Designing a nanobody against ClpS

The target is ClpS from Marinilabiliaceae, an adaptor protein that delivers substrates to the ATP-dependent Clp protease.

Target sequence: MASYDKKDKKRRQDSENGHDHVLILHNDDVNTFDNVIDALVTFCDHDNIQAEQCATLAHYLGSCEIKRGTLPDLLEIHKMLTAQSLKVSIHQLIGP

The site spans a helical stretch (Leu71, Pro72, Leu75, Glu76, His78, Lys79 and Thr82), strand residues (His21 and Ser89 to Gln92) and the loop residues Gly95 and Pro96. The binder is a nanobody of 112 residues, numbered sequentially along the chain rather than by an antibody scheme.

Starting binder: EVQLVESGGGLVQAGGSLRLSCVASGITLSKNTIAWYRQPPGNERDWVATILDDYSVEADSVKGRFTVSRDNAKNTLYLQMNSLEPEDTATYYCWDYNTRIWGQGTLVTVSS

In silico complex, binder last:
Amino acid sequence: MASYDKKDKKRRQDSENGHDHVLILHNDDVNTFDNVIDALVTFCDHDNIQAEQCATLAHYLGSCEIKRGTLPDLLEIHKMLTAQSLKVSIHQLIGP
Amino acid sequence: EVQLVESGGGLVQAGGSLRLSCVASGITLSKNTIAWYRQPPGNERDWVATILDDYSVEADSVKGRFTVSRDNAKNTLYLQMNSLEPEDTATYYCWDYNTRIWGQGTLVTVSS
């Protein structure tokens, strides 16, 4: 599902503080499948199979979880995906 | 010593507005990821909004009604709350992700 990309500080970005957030991709009428897949690979660390599955789920089910992380990390990704005209939202999974 | 102090809470009628402040000392807010959380009575702390640099994201439940801003000269984070609803009643906290410090909280009560 989501790739686990860094252990670099492990220590604090993580569930040790009791907080996790998730980034959700929503279906839109603007982007092609290829554009969505490319954005997910580029900004969310998906491989092509994962990105295609997420784009397909967003299309048919309305939304798909695309990445979990800390708010600082997801805020940056939210900014980048929004700049690509993708519809994304951030939701809390666990509080700190 | 690092400290975050919230203020501006109080009793307000539904549909009203309040502006909360979070004053920081011992850190420079402009370099940190700062978030507003709230704890409704009897519930856990819920994320409200986050700002980093000039980019902010709000939780869906407050989007369009709450705005986060920052005054770097005063080292202060603000939460402008408009169109308040009774469900917004909570103790509001600011949280700094870099230092992992909470403020003491400020109570907002929204009456019908």

All structures and effects described here are computed predictions about the interface, not measurements. Each trial mutates the working design, meaning the best binder so far, and is compared with it.

Trial 1. With V57P in CDR2, predicted affinity falls sharply. The binder's Val57 rests against the target's Leu75, His78 and Ile90, whereas the proline variant cannot be placed reliably. Proline restricts the backbone and lacks an amide hydrogen, so it may distort this segment.

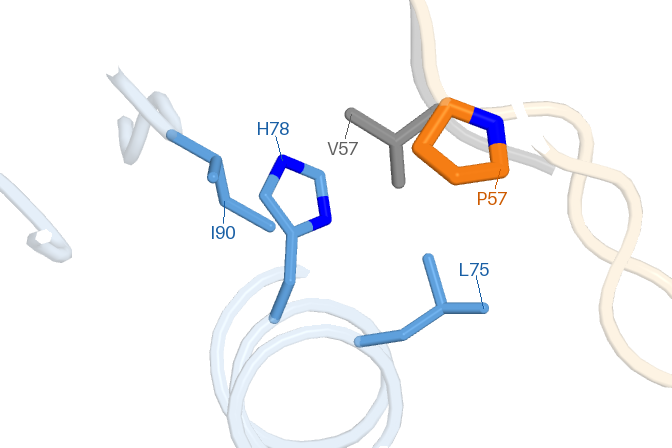
V57P laid onto the earlier design's pose near Leu75, His78 and Ile90, with the old side chain gray, the new one orange and target residues blue. Dashes in these pictures mark polar contacts in a single prediction; a bond that most other predictions lack is treated as absent in the text.

Trial 2. If the binder takes on S56A in CDR2, its engagement with the target will likely stay about the same. Ser56 only grazes the target's Leu75, and alanine makes no lasting contact, so the serine hydroxyl seems dispensable. The working design keeps serine.

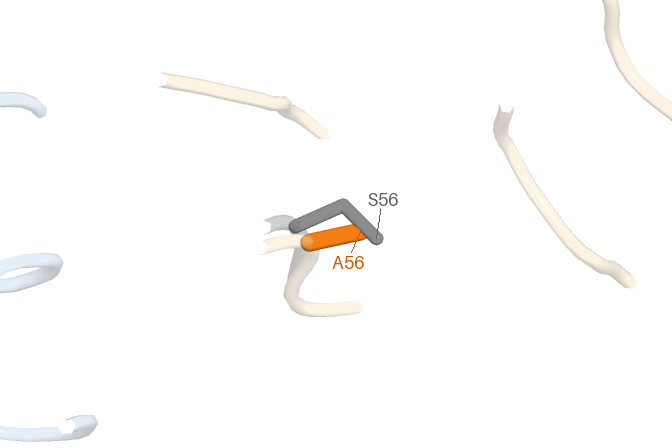
S56A, with no target residue close enough to be drawn.

Trial 3. R100K in CDR3 makes little difference to predicted binding. Arg100 lies against the target's Asn17 and hydrogen-bonds to it, while lysine keeps the positive charge but finds no steady partner. The Asn17 contact appears to be worth little, and the working design is unchanged.

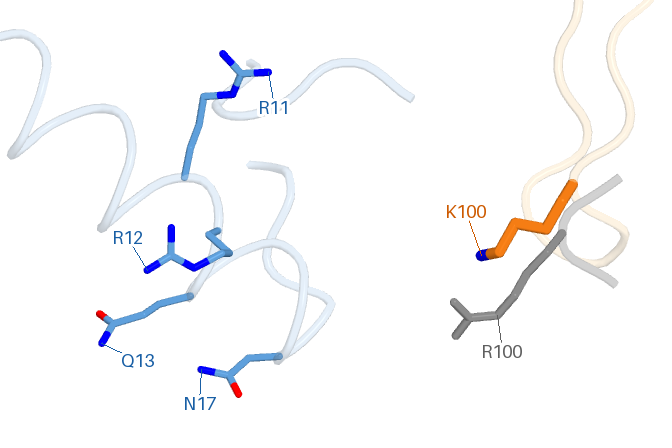
R100K near the target's Arg11, Arg12, Gln13 and Asn17.

Trial 4. Once V57P and Y97E are made together, the modelled interaction weakens. Val57 normally meets the target's Leu75, His78 and Ile90, and Tyr97 in CDR3 covers its His19, Leu71 and Pro72. The variant has no dependable pose. A carboxylate is a poor match for leucine and proline, but V57P is harmful alone, so the glutamate's share is unknown.

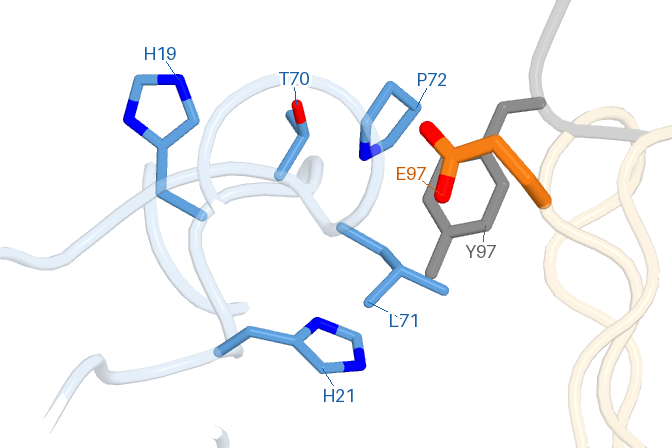
Y97E near the target's His19, His21, Thr70, Leu71 and Pro72.

Trial 5. With T50V in CDR2 and T99N in CDR3, the binder is predicted to bind much better. Thr50 only brushes the target's Leu71 and Leu75, while Val50 settles against both. Valine has threonine's shape with a methyl in place of the hydroxyl, which suits a leucine surface. Position 99 has no steady contact before or after, making valine the likelier cause, though the pair is not separated. Both mutations enter the working design.

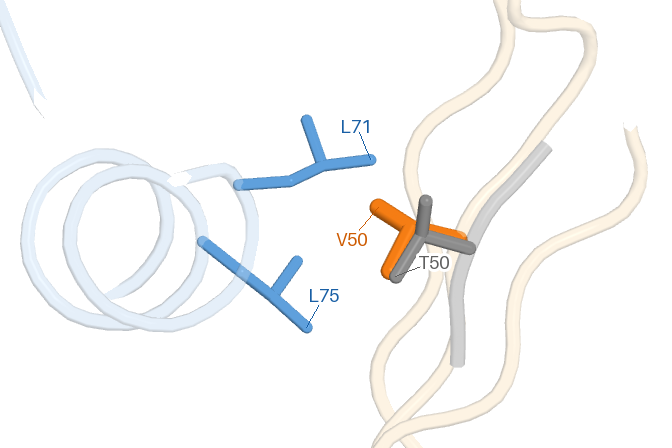
T50V beside the target's Leu71 and Leu75.

Trial 6. A binder carrying Y55Q and S56Y in CDR2 is expected to bind far more weakly than the working design. Tyr55 lies along the target's Leu75, His78 and Lys79 and hydrogen-bonds to His78 and Thr82, while Ser56 just reaches Leu75. The variant gives no trustworthy pose. Losing the ring at 55, adding bulk at 56, or both could be responsible.

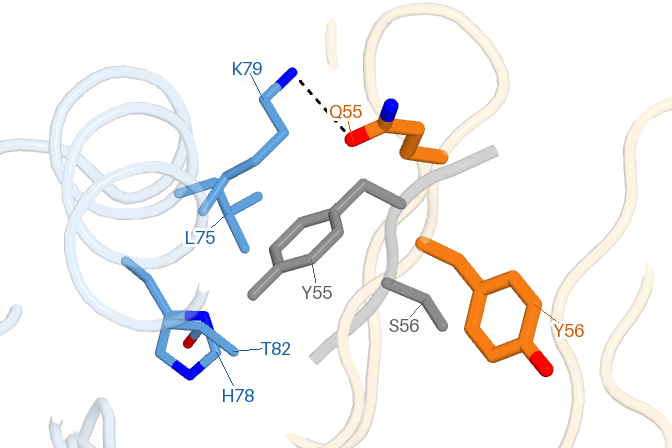
Y55Q and S56Y near the target's Leu75, His78, Lys79 and Thr82.

Trial 7. With V50T and S56T, predicted affinity drops steeply. Thr50 still sits against the target's Leu71 and Leu75, position 56 loses its faint touch on Leu75, and the binder's Trp95 gains contact with the target's Pro96. These shifts hardly explain so large a loss. A hydroxyl returning to the leucine patch is a plausible cause that fits trial 5, although S56T may contribute.

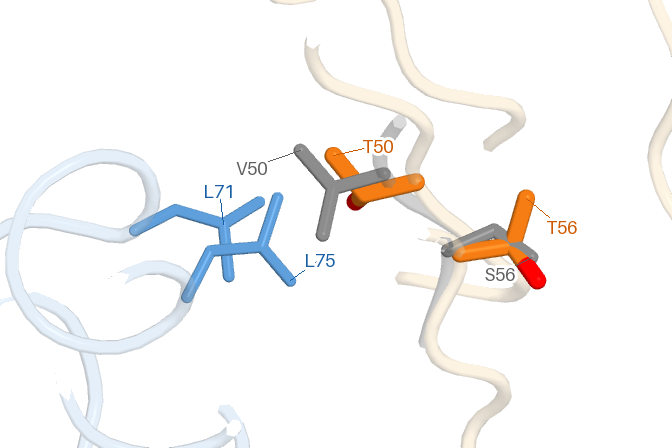
V50T and S56T with the target's Leu71 and Leu75.

Trial 8. If the binder takes on Y97I, its engagement will likely be badly impaired. Tyr97 covers the target's Leu71 and Pro72, and with isoleucine the pose becomes uncertain. Being nonpolar is apparently not enough here, perhaps because a flat aromatic ring fits against proline better than a short, branched chain.

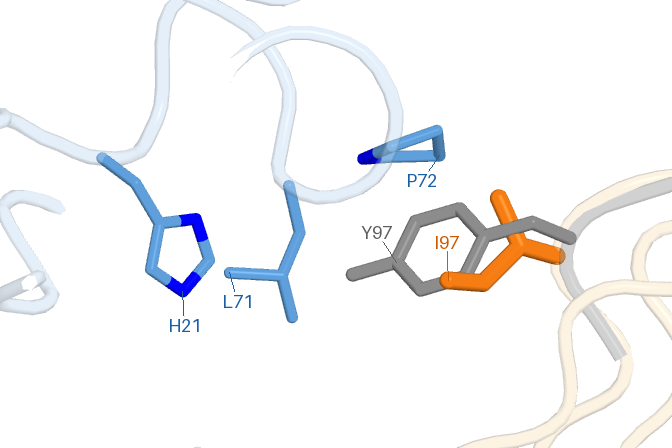
Y97I laid onto the earlier design's pose near the target's His21, Leu71 and Pro72.

Trial 9. Y55F brings a large predicted loss in complex formation. Phenylalanine keeps the ring against the target's Leu75, His78 and Lys79, but the hydrogen bonds to His78 (side chain and backbone) and Thr82 disappear. Only the hydroxyl has been removed, so this is good evidence that its bonds matter.

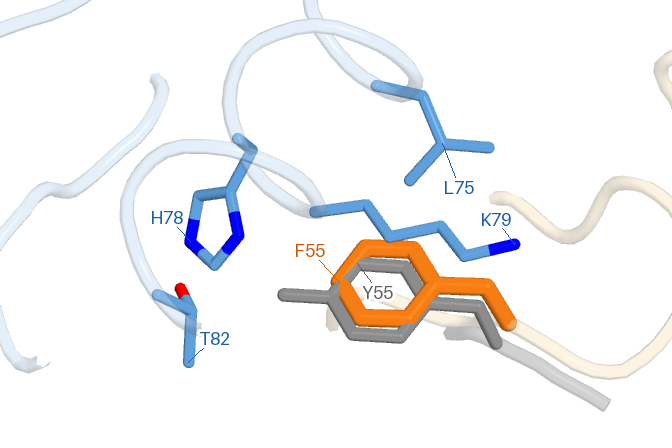
Y55F among the target's Leu75, His78, Lys79 and Thr82.

Trial 10. Once L52V and Y55F are combined in CDR2, the modelled interaction is severely undermined. Leu52 only skims the target's Leu75, while Tyr55 supplies both packing and the bonds to the target's His78 and Thr82. No reliable pose emerges. Y55F is already costly alone, so little can be concluded about valine at 52.

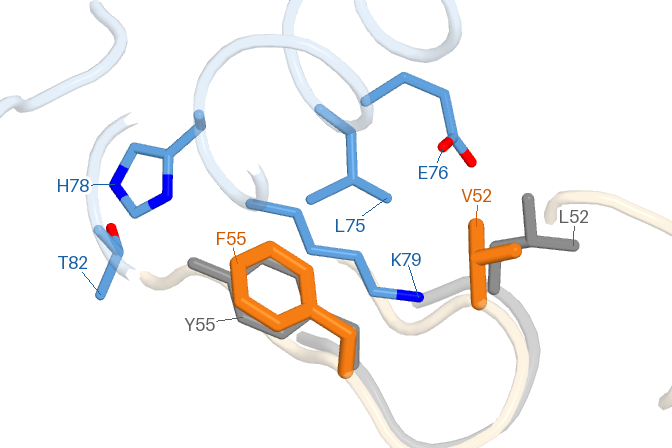
L52V and Y55F near the target's Leu75, Glu76, His78, Lys79 and Thr82.

Trial 11. With R100K in place, now alongside Val50 and Asn99, the binder is predicted to bind better. Neither arginine nor lysine holds a steady target contact here, so the contacts do not explain the gain. The same mutation is neutral in trial 3, suggesting that its effect depends on the surrounding sequence. Lys100 joins the working design.

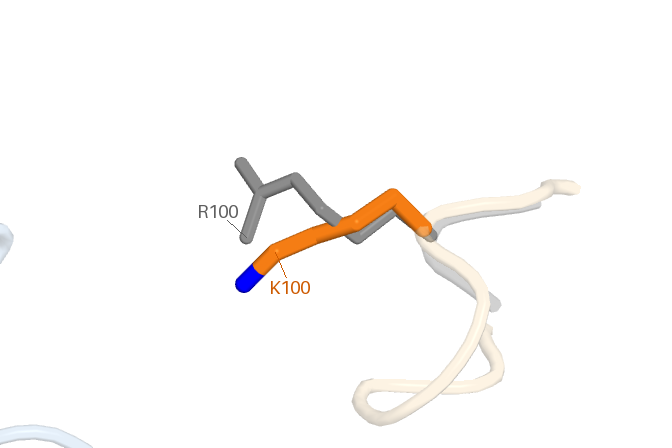
R100K, with no target residue near enough to be shown.

Trial 12. The I51W variant, mutated in CDR2, is expected to bind far more weakly than the working design. Isoleucine and tryptophan both make only glancing contact with the target's Leu75, leaving the loss unexplained at the interface. This position usually points into a nanobody's core, where tryptophan may be too large.

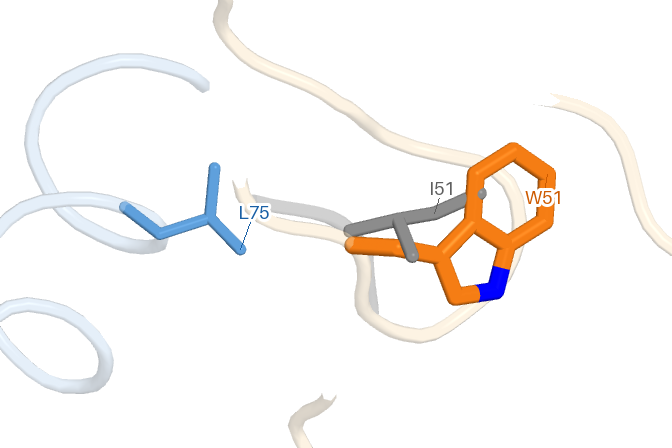
I51W near the target's Leu75.

Trial 13. With L52M, predicted affinity is roughly maintained. Leu52 grazes the target's Leu75 and Glu76, and the longer, flexible methionine packs against both. Meanwhile the binder's Val57 loses contact with the target's Ile90, so the changes may cancel. The working design keeps leucine.

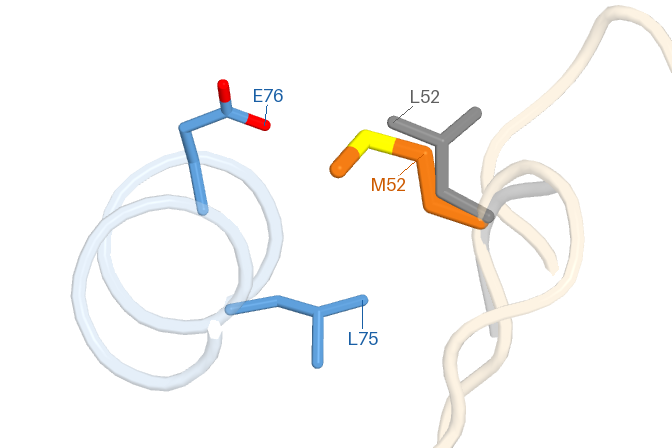
L52M beside the target's Leu75 and Glu76.

Trial 14. If the binder takes on T33Y in CDR1 and L52Y in CDR2, its engagement will likely be enhanced. Thr33 meets only the target's Pro72, whereas Tyr33 spans Pro72, Leu75 and Glu76 and hydrogen-bonds to Glu76. Its ring suits the nonpolar surface and its hydroxyl the carboxylate. Tyr52, like leucine, only brushes Leu75 and Glu76. The contacts point to Tyr33, but neither mutation is tested alone. Both are carried forward.

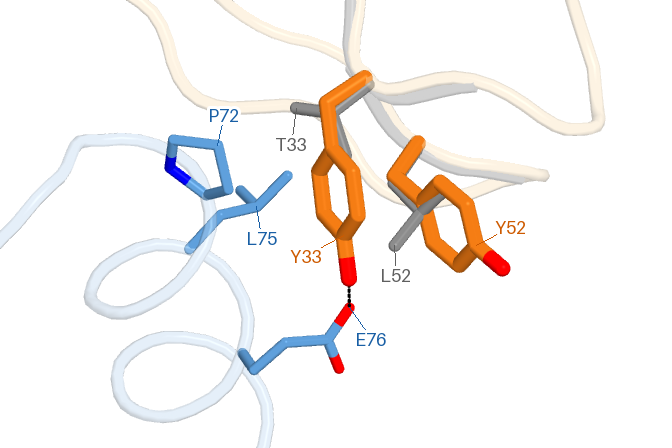
T33Y and L52Y with the target's Pro72, Leu75 and Glu76.

Trial 15. V50W causes a large loss in predicted binding. Val50 fits against the target's Leu71 and Leu75, and the tryptophan variant has no convincing pose. With threonine also faring poorly, the position seems to need a side chain that is both nonpolar and compact.

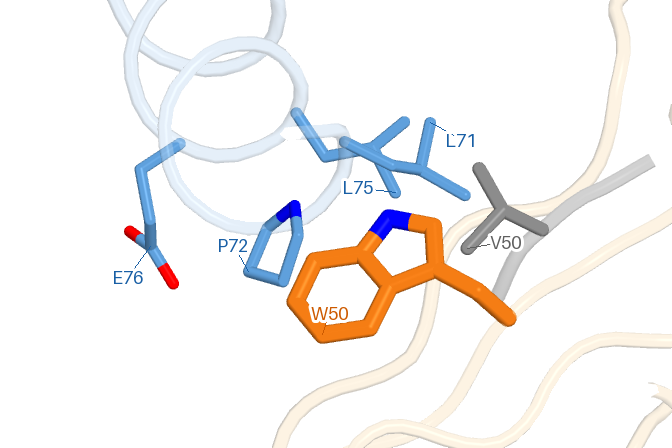
V50W near the target's Leu71, Pro72, Leu75 and Glu76.

Trial 16. Once V57K is made, the modelled interaction is greatly weakened. Val57 rests on the target's Leu75 and His78, and with lysine the complex cannot be placed with confidence. A long, charged chain is probably a poor fit for this largely nonpolar spot.

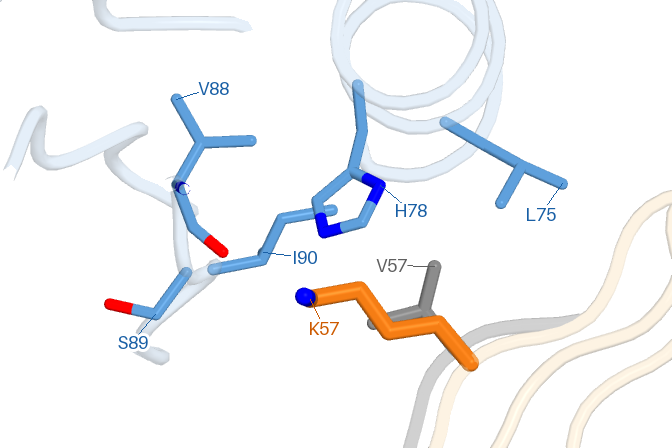
V57K laid onto the earlier design's pose near the target's Leu75, His78, Val88, Ser89 and Ile90.

Trial 17. With Y33H and Y55F in place, the binder is predicted to bind much worse. The smaller His33 keeps the target's Pro72 but loses Leu75 and Glu76, including the hydrogen bond. Phe55 keeps its packing but gives up the bonds to the target's His78 and Thr82. Since Y55F alone causes a large loss, the cost of histidine cannot be separated.

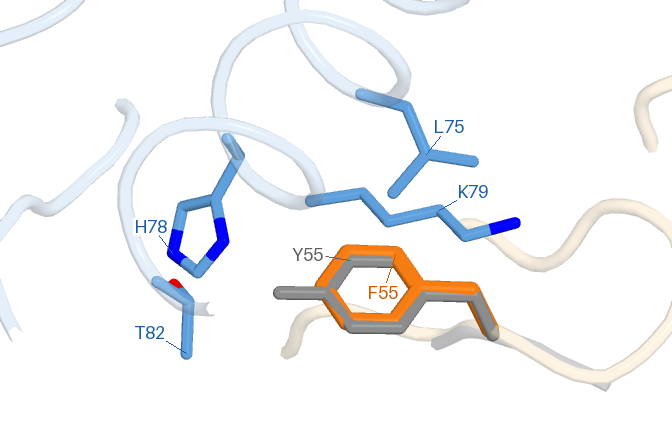
Y55F beside the target's Leu75, His78, Lys79 and Thr82.

The best design overall comes from trial 14 and carries T33Y, T50V, L52Y, T99N and R100K. It is predicted to bind far better than the starting nanobody, with a confidently modelled interface.

Final binder: EVQLVESGGGLVQAGGSLRLSCVASGITLSKNYIAWYRQPPGNERDWVAVIYDDYSVEADSVKGRFTVSRDNAKNTLYLQMNSLEPEDTATYYCWDYNNKIWGQGTLVTVSS

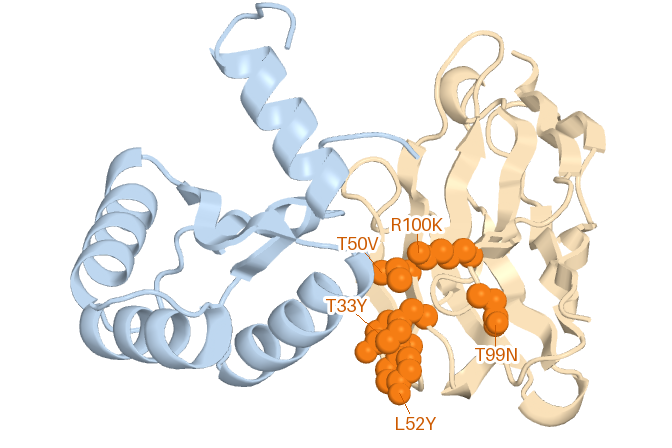
The whole final complex, with the target pale blue, the binder pale orange and side chains that differ from the start as orange spheres.

The predictions favor a binder that covers the target's Leu71, Pro72 and Leu75 with well-fitted nonpolar groups and hydrogen-bonds to the polar residues nearby. That means compact valines at binder positions 50 and 57 and tyrosine at 97, over the target's Leu71 and Pro72. It also means tyrosine at 55, with its hydroxyl bonding to the target's His78 and Thr82, and probably tyrosine at 33, reaching the target's Glu76. Lysine at 100 is favored in the improved sequence for reasons that remain unclear.

The binder's framework completes the modelled interface, though no trial varies it. Its Trp47 lies against the target's His21, Leu71, Ile90 and Gln92, and both Arg45 and Trp47 make backbone hydrogen bonds with Gln92. Its Tyr37, Arg45 and Trp102 surround the target's Pro96.

Binder positions 52 and 56 tolerate some substitution, namely methionine or tyrosine at 52 and alanine at 56. The predictions argue against removing the Tyr55 hydroxyl, replacing Tyr97 with isoleucine, putting proline or lysine at 57, placing tryptophan at 50 or 51 and, less certainly, returning a polar group to 50.